# Antibody Variants Against a Psychroflexus DUF4829 Domain Protein

The target is a DUF4829 domain-containing protein from Psychroflexus.

Target sequence: MKLIKLLSVIVIFTVIPSNAQNTAEQTVNAFFEALNAKDVAKIEKLCLDNLVLNSLSVTSESSKLNQQNLKGFLHSLKQMPETLKIKEVITKTKSRDDNYIEHFWLEYEFYVNDKLSHKGVNSITLLKGANGWKISAITDTRISEK

Starting design, an antibody Fv with heavy chain H: and light chain L:, each numbered sequentially: VH: EVQLVQSGPELKKPGASVKVSCKASGYTFTKSPINWVRQAPGQGLEWMGWIDTEIGEPTYADDFKGRFVFSLDTSVSTAYLQISSLKAEDTAVYYCERAGASYNWGQGTLVTVSS VL: DIQVTQSPSSLSASVGDRVTITCITSTDVGYLLNWYQQKPGKVPKLLISGADKLQPGVPSRFSGSGSGTDFTLTISSLQPEDVATYYCLQFPFDEQTFGQGTKVEIK

Modelled complex:
């Protein structure tokens, strides 16, 4: 995870061919980059077709579950105003794997037009298949400050 | 420069069908979904649903599942709303709207259903 | 279904008055709420996107605020040309809901 300093060495620059598969961590990073850019086509390629998204919104008085499938999530992104800036910032990362399943526990802050909208956790499961790592499930919490 | 031009007003009897067109220009039609919005006389705006103009897949609000059908002809950059088995309460102005950037609106199509 | 409660349904105010319109959503939509103006006989026009972002060409007397479930449109000094019906629209990922509208009139 801290290999960025080694990449500053100019002498060896290996361009990975297009046939190289991403790691699970690279897949998750690409997902959030695509989300922040509202890049629907990229998100679709990073996810399993049957992805389920569960989002639990928590206030001091209640909690509310919202469920979406991948299609619904992608369509919602197409509806957002192009001028509406969104950015999810990951603040802490934990992961586990057995070489076939990798799970990420990500603490995050979500910004809309550079204002903090909510905080929470993303629980993300990826599966390694023939075509590399794909996101199979996302469960998040959305904790809003009043 | 971006325009959504809708078909003209319609006068129909109960039980008939109507097809409203929405022709887009000034942008790449398949890159922006089309929303459909209803406004009954003297009433507020109702979101009816939308159609993905890239793949042609519609999504309907719960109250509009059934007699309302969204479709496309991408060769002429046109979205369609078809309403079957018209009822008096279908009397309204129907708007198309380009989703995303500036939310360009069509001028509206008045559909009047009376016996 | 996500419900949006807009209030008041109508109001009458004098030129120069501060006008406040509210929308309350049944679920937390973050900042995903737009405000529209529809003048009599005209098509709707986007005033404010993302709860508080004023659209180009919209007078600075209009402002939006709020997040989560509680949202407010404010006209700081009502003008005769502001006679219109105002709508909020919440747009979570796969469904959108208009408020019922607020008709604003001059006394």
């Amino acid at each position: 995870m801290k290999l960025i300093k080694l990449l500053s060495v100019i002498v060896i620059f290996t361009v990975i061919p297009s046939n190289a598969q991403n790691t699970a961590e690279q897949t998750v990073n690409a997902f959030f980059e695509a989300l922040n850019a509202k890049d629907v086509a990229k998100i679709e390629k990073l996810c399993l077709d049957n992805l389920v998204l569960n989002s639990l919104s928590v206030t001091s008085e209640s909690s509310k579950l919202n469920q979406q499938n991948l299609k619904g999530f992608l369509h919602s992104l197409k509806q957002m105003p192009e001028t509406l800036k969104i950015k999810e910032v990951i603040t802490k990362t934990k992961s586990r794997d057995d070489n076939y399943i990798e799970h990420f526990w990500l603490e995050y802050e979500f910004y809309v037009n550079d204002k903090l909208s909510h905080k929470g956790v993303n629980s993300i499961t990826l599966l390694k298949g023939a075509n590399g790592w794909k996101i199979s499930a996302i469960t998040d919490t959305r904790i809003s400050e009043k | 420069e971006v325009q959504l031009v809708q078909s003209g007003p319609e006068l129909k009897k109960p039980g008939a069908s109507v097809k409203v067109s929405c022709k887009a220009s000034g942008y790449t039609f398949t890159k922006s979904p089309i929303n459909w919005v209803r406004q009954a006389p003297g009433q507020g705006l109702e979101w009816m649903g939308w159609i993905d103009t890239e793949i042609g897949e519609p999504t309907y609000a719960d109250d509009f599942k059934g007699r309302f059908v969204f479709s496309l002809d991408t060769s002429v950059s046109t979205a369609y709303l078809q309403i079957s088995s018209l009822k008096a309460e279908d009397t309204a102005v129907y708007y198309c709207e380009r989703a995303g950037a500036s939310y360009n609106w069509g001028q509206g199509t008045l559909v009047t259903v009376s016996s | 279904d996500i419900q949006v409660t807009q209030s008041p349904s109508s109001l009458s105010a004098s030129v120069g008055d501060r006008v406040t319109i509210t929308c309350i959503t049944s679920t937390d939509v973050g900042y995903l709420l737009n405000w529209y103006q529809q003048k009599p006989g005209k098509v709707p026009k986007l005033l404010i996107s993302g709860a508080d972002k004023l659209q180009p060409g919209v007078p600075s007397r209009f402002s939006g605020s709020g997040s989560g479930t509680d949202f407010t449109l404010t006209i700081s000094s009502l003008q005769p040309e502001d006679v219109a019906t105002y709508y909020c629209l919440q747009f979570p990922f796969d469904e959108q809901t208009f408020g019922q509208g607020t008709k604003v009139e001059i006394k």

Every structure and every binding outcome described here is a computer prediction, not a laboratory measurement.

## Leucine in place of L:Asp52

What happens when this CDR-L2 acid becomes a nonpolar side chain?

The variant is predicted to bind about as well as the starting design, which stays the incumbent. L:Asp52 forms a salt bridge with target Lys115; L:Leu52 gives that up but packs against the same lysine. The packing probably makes up for the lost charge pairing, since a lysine's long carbon chain can sit against a nonpolar group.

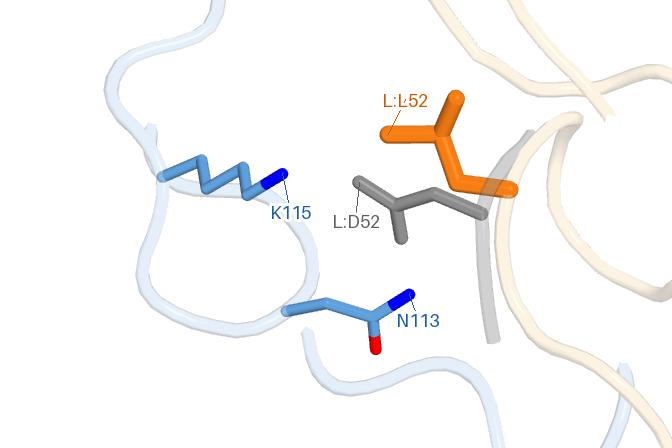
Close-up of leucine in place of L:Asp52, with the old side chain gray, the new one orange, and target Asn113 and Lys115 blue. Each close-up shows one of several predicted models, with close polar atoms joined by dashes; a bond that most other predictions lack is treated as absent in the text.

## Leucine in place of H:Asp52

Does the same swap fare the same way in CDR-H2?

No: this is a poorer predicted binder, and the incumbent stays. H:Asp52 makes a salt bridge with target Lys78. The variant's modelled complex is too uncertain to show what leucine does instead. Losing a negative charge beside a lysine is a likely cause.

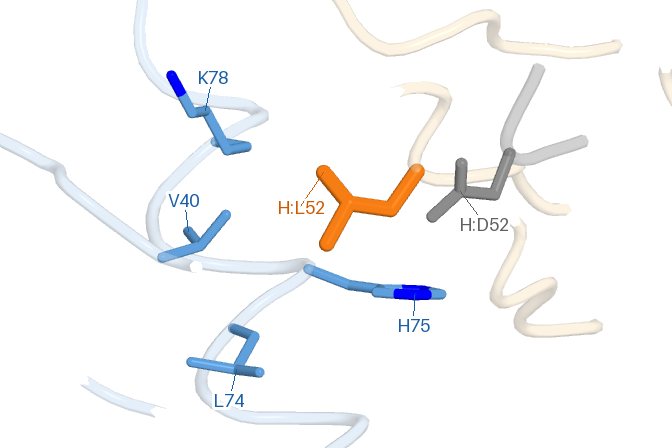
Close-up of leucine in place of H:Asp52, with target Val40, Leu74, His75 and Lys78.

## Leucine in place of L:Tyr31

Is the aromatic ring at this CDR-L1 position needed?

Apparently not. The variant is a better predicted binder and becomes the incumbent. L:Tyr31 packs on target Val112, Lys115 and Ser117. L:Leu31 keeps all three contacts, and its backbone adds a hydrogen bond to Ser117. Contacts shift elsewhere too: H:Trp50 gains a hydrogen bond to His75, while H:Glu54 loses its salt bridge with Lys78. A compact nonpolar side chain seems to be enough here.

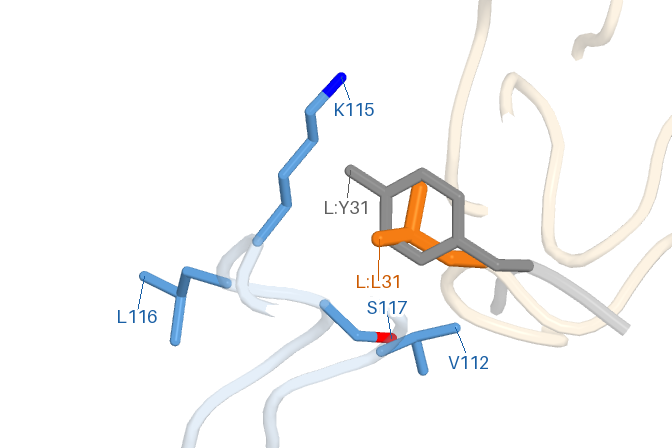
Close-up of leucine in place of L:Tyr31, with target Val112, Lys115, Leu116 and Ser117.

## Tyrosine in place of H:Glu57, H:Gly100 and L:Leu31, with glutamine in place of L:Gly30

Can tyrosines in CDR-H2, CDR-H3 and CDR-L1, plus a larger CDR-L1 neighbor, improve the new incumbent?

The combination is expected to reduce affinity greatly, so it is dropped. In the incumbent, H:Glu57 forms a salt bridge with target Lys71, H:Gly100 shares a backbone-to-backbone hydrogen bond with Glu82, L:Leu31 holds the contacts just described, and L:Gly30 only grazes Ser117. The variant has no reliable modelled pose, so its contacts can't explain the drop, and the blame can't be divided among the swaps.

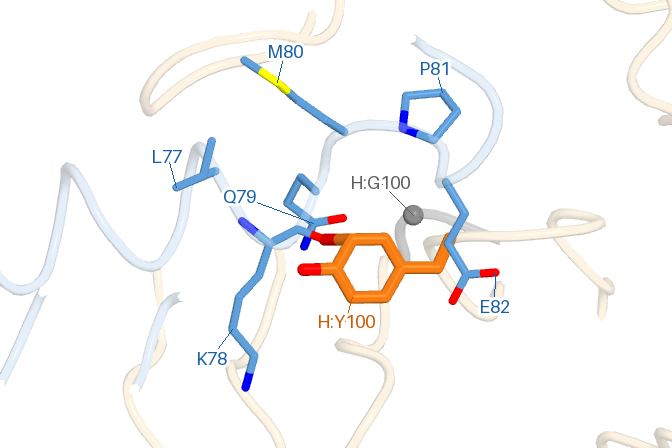
Close-up of tyrosine in place of H:Gly100, with target Leu77, Lys78, Gln79, Met80, Pro81 and Glu82.

## Lysine in place of L:Leu32, glutamine in place of L:Asn34, valine in place of L:Gly50 and tyrosine in place of L:Asp52

What if four light-chain positions in CDR-L1 and CDR-L2 change together?

This too is a far poorer predicted binder, and the incumbent is kept. L:Leu32 packs on target Val112 and L:Asp52 pairs with Lys115, while L:Asn34 and L:Gly50 have only marginal contacts. Again the modelled pose is unreliable. Placing a charged lysine beside a valine is one plausible problem, but no single swap is isolated.

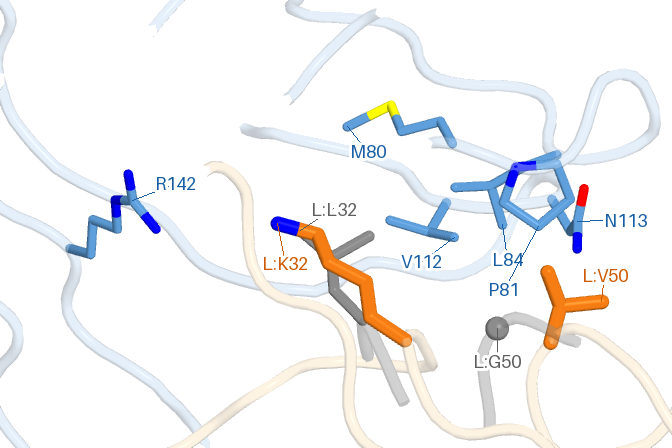
Close-up of valine in place of L:Gly50 and lysine in place of L:Leu32, with target Met80, Pro81, Leu84, Val112, Asn113 and Arg142.

## Tyrosine in place of H:Ser32

Does a larger side chain in CDR-H1 find something useful?

It finds contacts, but the predicted binding is essentially unchanged and the incumbent remains. H:Ser32 makes only slight contact with target Glu82; H:Tyr32 packs on it and hydrogen-bonds to it. Why these additions bring no gain is not evident from the contacts.

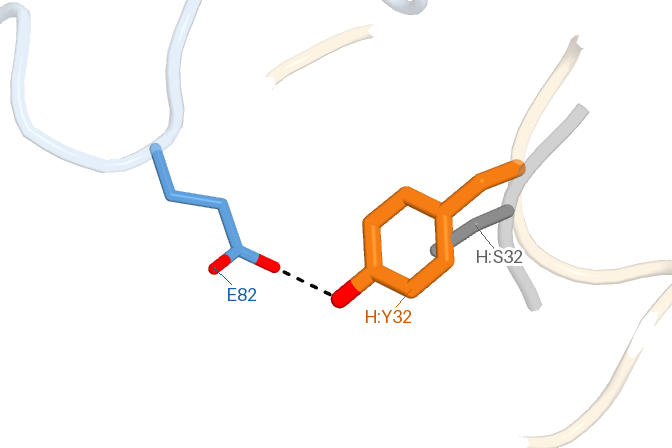
Close-up of tyrosine in place of H:Ser32, with target Glu82.

## Leucine in place of L:Gln96

Should this CDR-L3 side chain be polar or nonpolar?

Nonpolar, on this evidence: the variant is expected to enhance affinity and becomes the incumbent. L:Gln96 hydrogen-bonds to target Gln79, whereas L:Leu96 packs against it. H:Trp50 also stops packing on Lys78. Leucine may gain because it costs less to bury than a polar side chain.

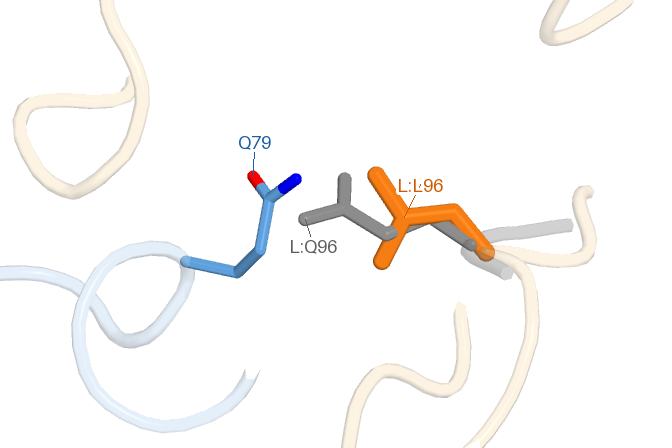
Close-up of leucine in place of L:Gln96, with target Gln79.

## Glutamine in place of H:Asp52, serine in place of H:Gly100, leucine in place of L:Ser49 and phenylalanine in place of L:Asp94

Can new packing from the light chain offset changes in CDR-H2 and CDR-H3?

Not here: the variant is a poorer predicted binder, and the incumbent stands. L:Leu49, a framework residue, newly packs on target Pro81, Thr83 and Leu84, and L:Phe94 packs on Asn66. Meanwhile H:Asp52 loses its hydrogen bond to His75 on becoming glutamine, and H:Ser100 lacks the backbone hydrogen bonds that H:Gly100 makes with Lys78 and Glu82. Those losses may outweigh the gains, though the swaps are not separated.

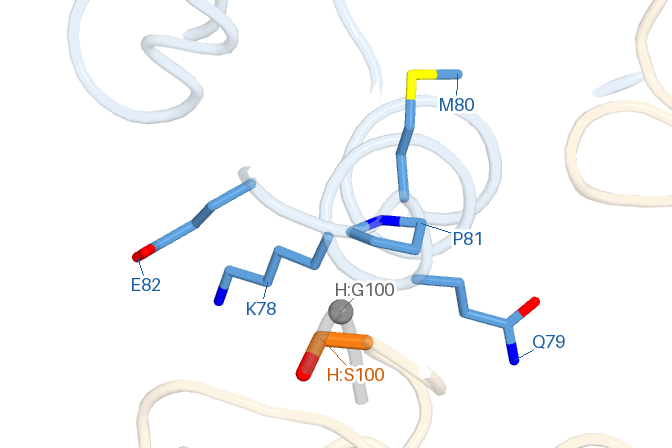
Close-up of serine in place of H:Gly100, with target Lys78, Gln79, Met80, Pro81 and Glu82.

## Tryptophan in place of L:Phe93

Does a bigger aromatic in CDR-L3 help on its own?

There is no real change in predicted binding, and the incumbent is retained. L:Phe93 packs on target Arg142, and its backbone hydrogen-bonds to Ser76. L:Trp93 keeps both and also packs on Ser55 and Asn66. The wider contact has no visible payoff, perhaps because those two neighbors are polar.

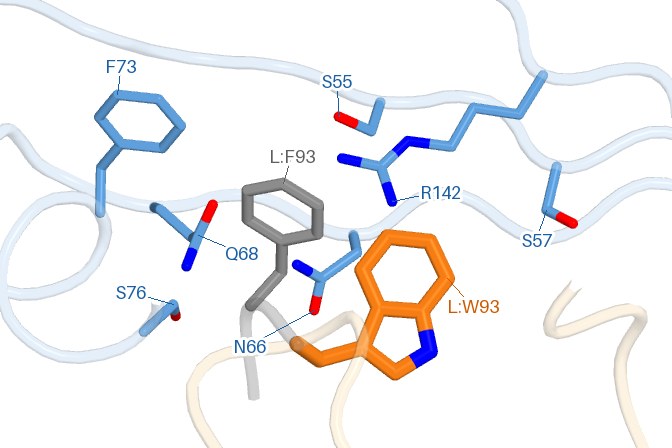
Close-up of tryptophan in place of L:Phe93, with target Ser55, Ser57, Asn66, Gln68, Phe73, Ser76 and Arg142.

## Leucine in place of H:Asn35 and H:Ser102, isoleucine in place of H:Ala99 and methionine in place of L:Asp52

Would a more nonpolar set of side chains, mostly in the heavy chain, bind better?

It is a poorer predicted binder, so the incumbent holds. H:Asn35 hydrogen-bonds to target Gln79, and H:Leu35 has no lasting contact. H:Ile99 packs on Gln79 just as H:Ala99 does, position H:102 touches nothing steadily either way, and L:Met52 packs on Lys115 without the salt bridge. The lost hydrogen bond at H:35 is a reasonable suspect, but the group leaves it unproven.

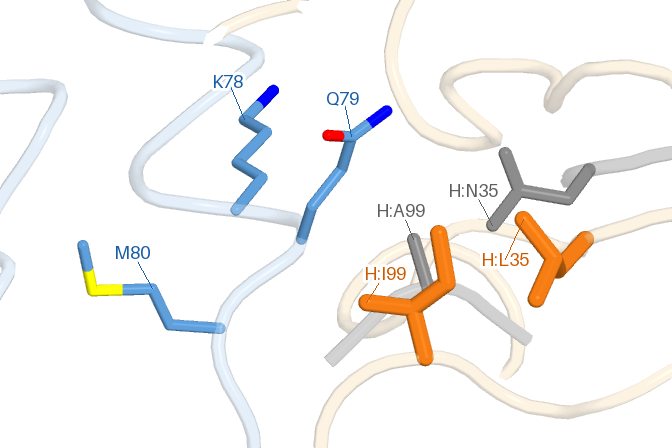
Close-up of isoleucine in place of H:Ala99 and leucine in place of H:Asn35, with target Lys78, Gln79 and Met80.

## Tyrosine in place of L:Phe93

What does a hydroxyl group add to the ring at this position?

Nothing measurable in the prediction: the two designs rank about equally, and the incumbent stays. L:Tyr93 hydrogen-bonds to target Ser57 and packs on Asn66 and Arg142, but the backbone hydrogen bond to Ser76 disappears. One polar contact may simply replace another.

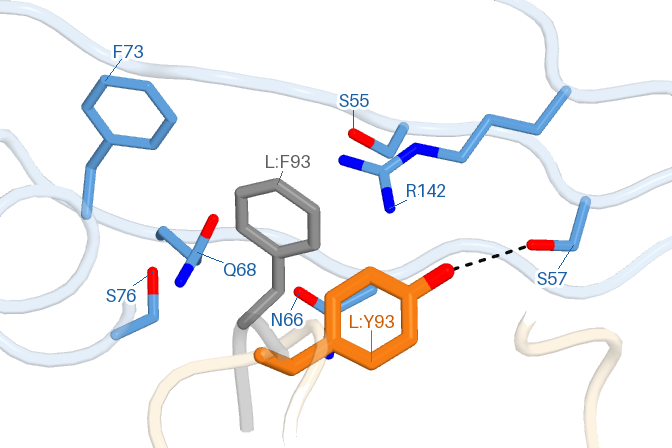
Close-up of tyrosine in place of L:Phe93, with target Ser55, Ser57, Asn66, Gln68, Phe73, Ser76 and Arg142.

## Leucine in place of H:Pro33 and aspartate in place of H:Glu57

How does the incumbent respond to a more flexible nonpolar residue in CDR-H1 and a shorter acid in CDR-H2?

The pair makes a better predicted binder and is carried forward. H:Pro33 packs on target Lys78 alone; H:Leu33 reaches His75, Lys78 and Gln79. H:Asp57 preserves both the packing and the salt bridge with Lys71. The broader packing at H:33 is the clearer change, though the two swaps were not tested apart.

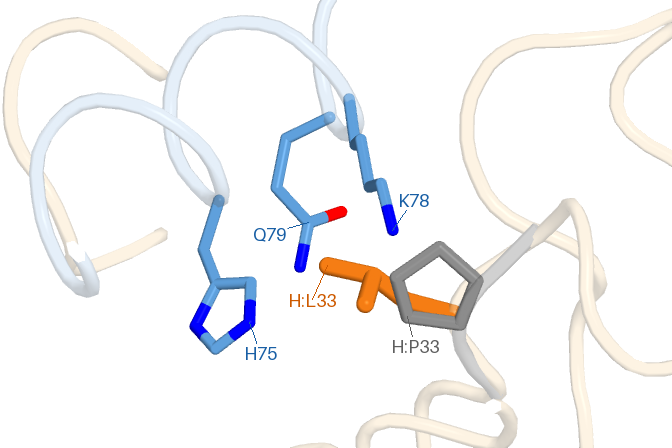
Close-up of leucine in place of H:Pro33, with target His75, Lys78 and Gln79.

## Aspartate in place of H:Lys31, phenylalanine in place of L:Leu32, glutamate in place of L:Gln55 and tryptophan in place of L:Phe93

Can two larger aromatics and two new acids work together?

They are expected to enhance affinity, and the variant becomes the incumbent. L:Phe32 extends packing from target Val112 to Met80, Ile86 and Phe110. L:Trp93 now packs on Phe73, Ser76, Leu77, Met80 and Arg142. L:Glu55 hydrogen-bonds to Thr83, and H:Asp31 just reaches Lys78. H:Tyr103 loses its contacts with Gln79 and Pro81. Aromatic burial against nonpolar residues is a likely contributor, but the credit is shared.

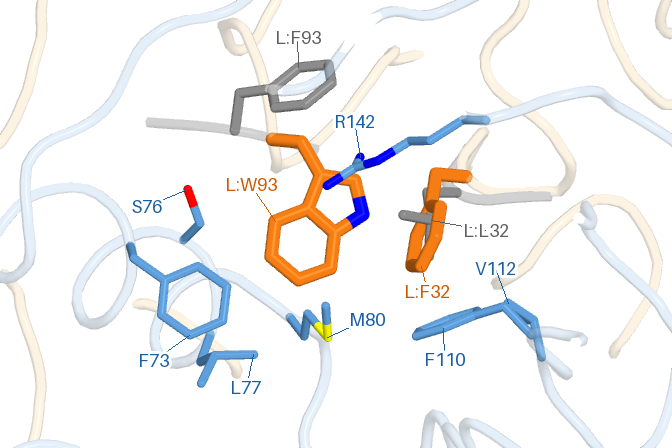
Close-up of tryptophan in place of L:Phe93 and phenylalanine in place of L:Leu32, with target Phe73, Ser76, Leu77, Met80, Phe110, Val112 and Arg142.

## Serine in place of H:Trp50, leucine in place of L:Pro92, tyrosine in place of L:Trp93 and asparagine in place of L:Asp94

How much does the incumbent depend on these CDR-H2 and CDR-L3 side chains?

Less than their contacts suggest: predicted binding is about level, and the incumbent stays. H:Ser50 loses the packing and hydrogen bond that H:Trp50 makes with target His75, and L:Tyr93 keeps only Asn66. L:Asn94 gives up a salt bridge with Lys64 but contacts His75, Ser76 and Gln79. These new contacts may compensate, though individual effects could be hidden.

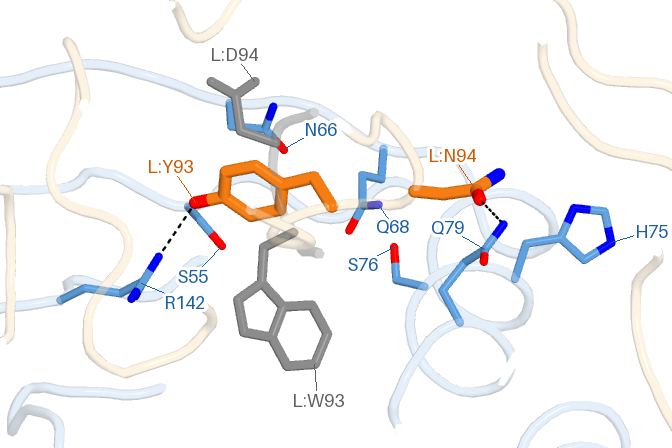
Close-up of tyrosine in place of L:Trp93 and asparagine in place of L:Asp94, with target Ser55, Asn66, Gln68, His75, Ser76, Gln79 and Arg142.

## Serine in place of L:Asp94

Is the acid at this CDR-L3 position important by itself?

The prediction barely distinguishes the two, so the incumbent is kept. L:Asp94 has a salt bridge with target Lys64 and packs on Asn66; L:Ser94 only skims Asn66 and Gln68. That salt bridge probably contributes little overall.

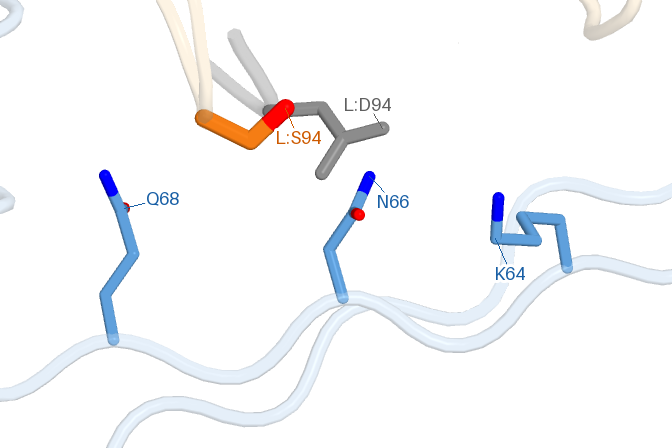
Close-up of serine in place of L:Asp94, with target Lys64, Asn66 and Gln68.

## Valine in place of L:Phe32

Will a smaller nonpolar side chain do in CDR-L1?

It will not, by this prediction: the variant is a poorer binder, and the incumbent remains. L:Phe32 packs on target Met80, Ile86, Phe110 and Val112, while L:Val32 has only a faint contact with Val112. Valine is probably too small to fill the space.

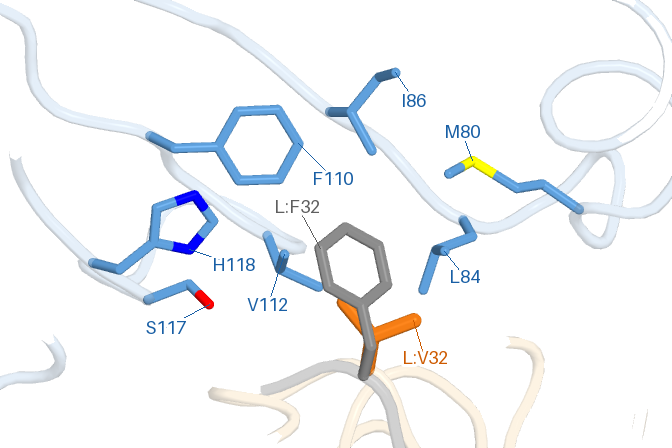
Close-up of valine in place of L:Phe32, with target Met80, Leu84, Ile86, Phe110, Val112, Ser117 and His118.

## The final design

The overall best is the incumbent that carries H:Asp31, H:Leu33, H:Asp57, L:Leu31, L:Phe32, L:Glu55, L:Trp93 and L:Leu96. It is a far better predicted binder than the starting design, with a confidently modelled interface.

Final design: VH: EVQLVQSGPELKKPGASVKVSCKASGYTFTDSLINWVRQAPGQGLEWMGWIDTEIGDPTYADDFKGRFVFSLDTSVSTAYLQISSLKAEDTAVYYCERAGASYNWGQGTLVTVSS VL: DIQVTQSPSSLSASVGDRVTITCITSTDVGLFLNWYQQKPGKVPKLLISGADKLEPGVPSRFSGSGSGTDFTLTISSLQPEDVATYYCLQFPWDELTFGQGTKVEIK

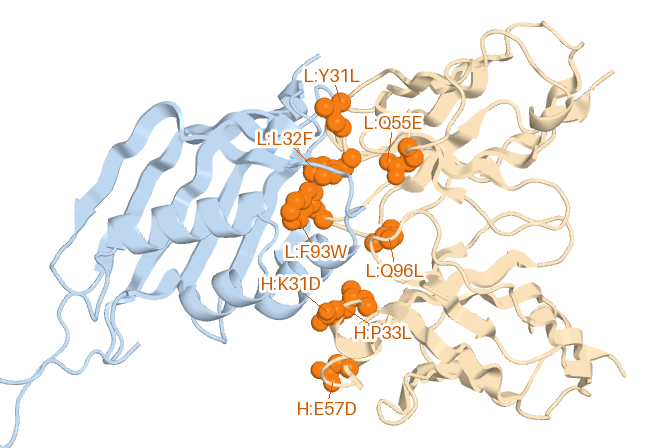
The whole final complex, with the target pale blue, the binder pale orange, and the side chains that differ from the start as orange spheres.

## What this target wants from a binder

The predictions favor a nonpolar light-chain core. L:32 wants a large aromatic facing target Met80, Ile86, Phe110 and Val112; valine alone there is poorer. Leucine suits L:31, beside Val112 and Lys115, and L:96, against Gln79. L:93 accepts phenylalanine, tyrosine or tryptophan with little difference when swapped alone.

On the heavy chain, the predictions favor keeping an acid at H:52, near Lys78 and His75, and avoiding leucine there. An acid at H:57 pairs with Lys71, and leucine at H:33 packs broadly, but that evidence comes from combined swaps. So does the case for keeping H:Asn35, which hydrogen-bonds to Gln79, and H:Gly100, whose backbone bonds to Glu82.

Not every charge pair matters equally. Losing the acid at L:52 or L:94 changes little when tested alone, despite nearby Lys115 and Lys64. Extra contacts are no guarantee either, as tyrosine at H:32 shows.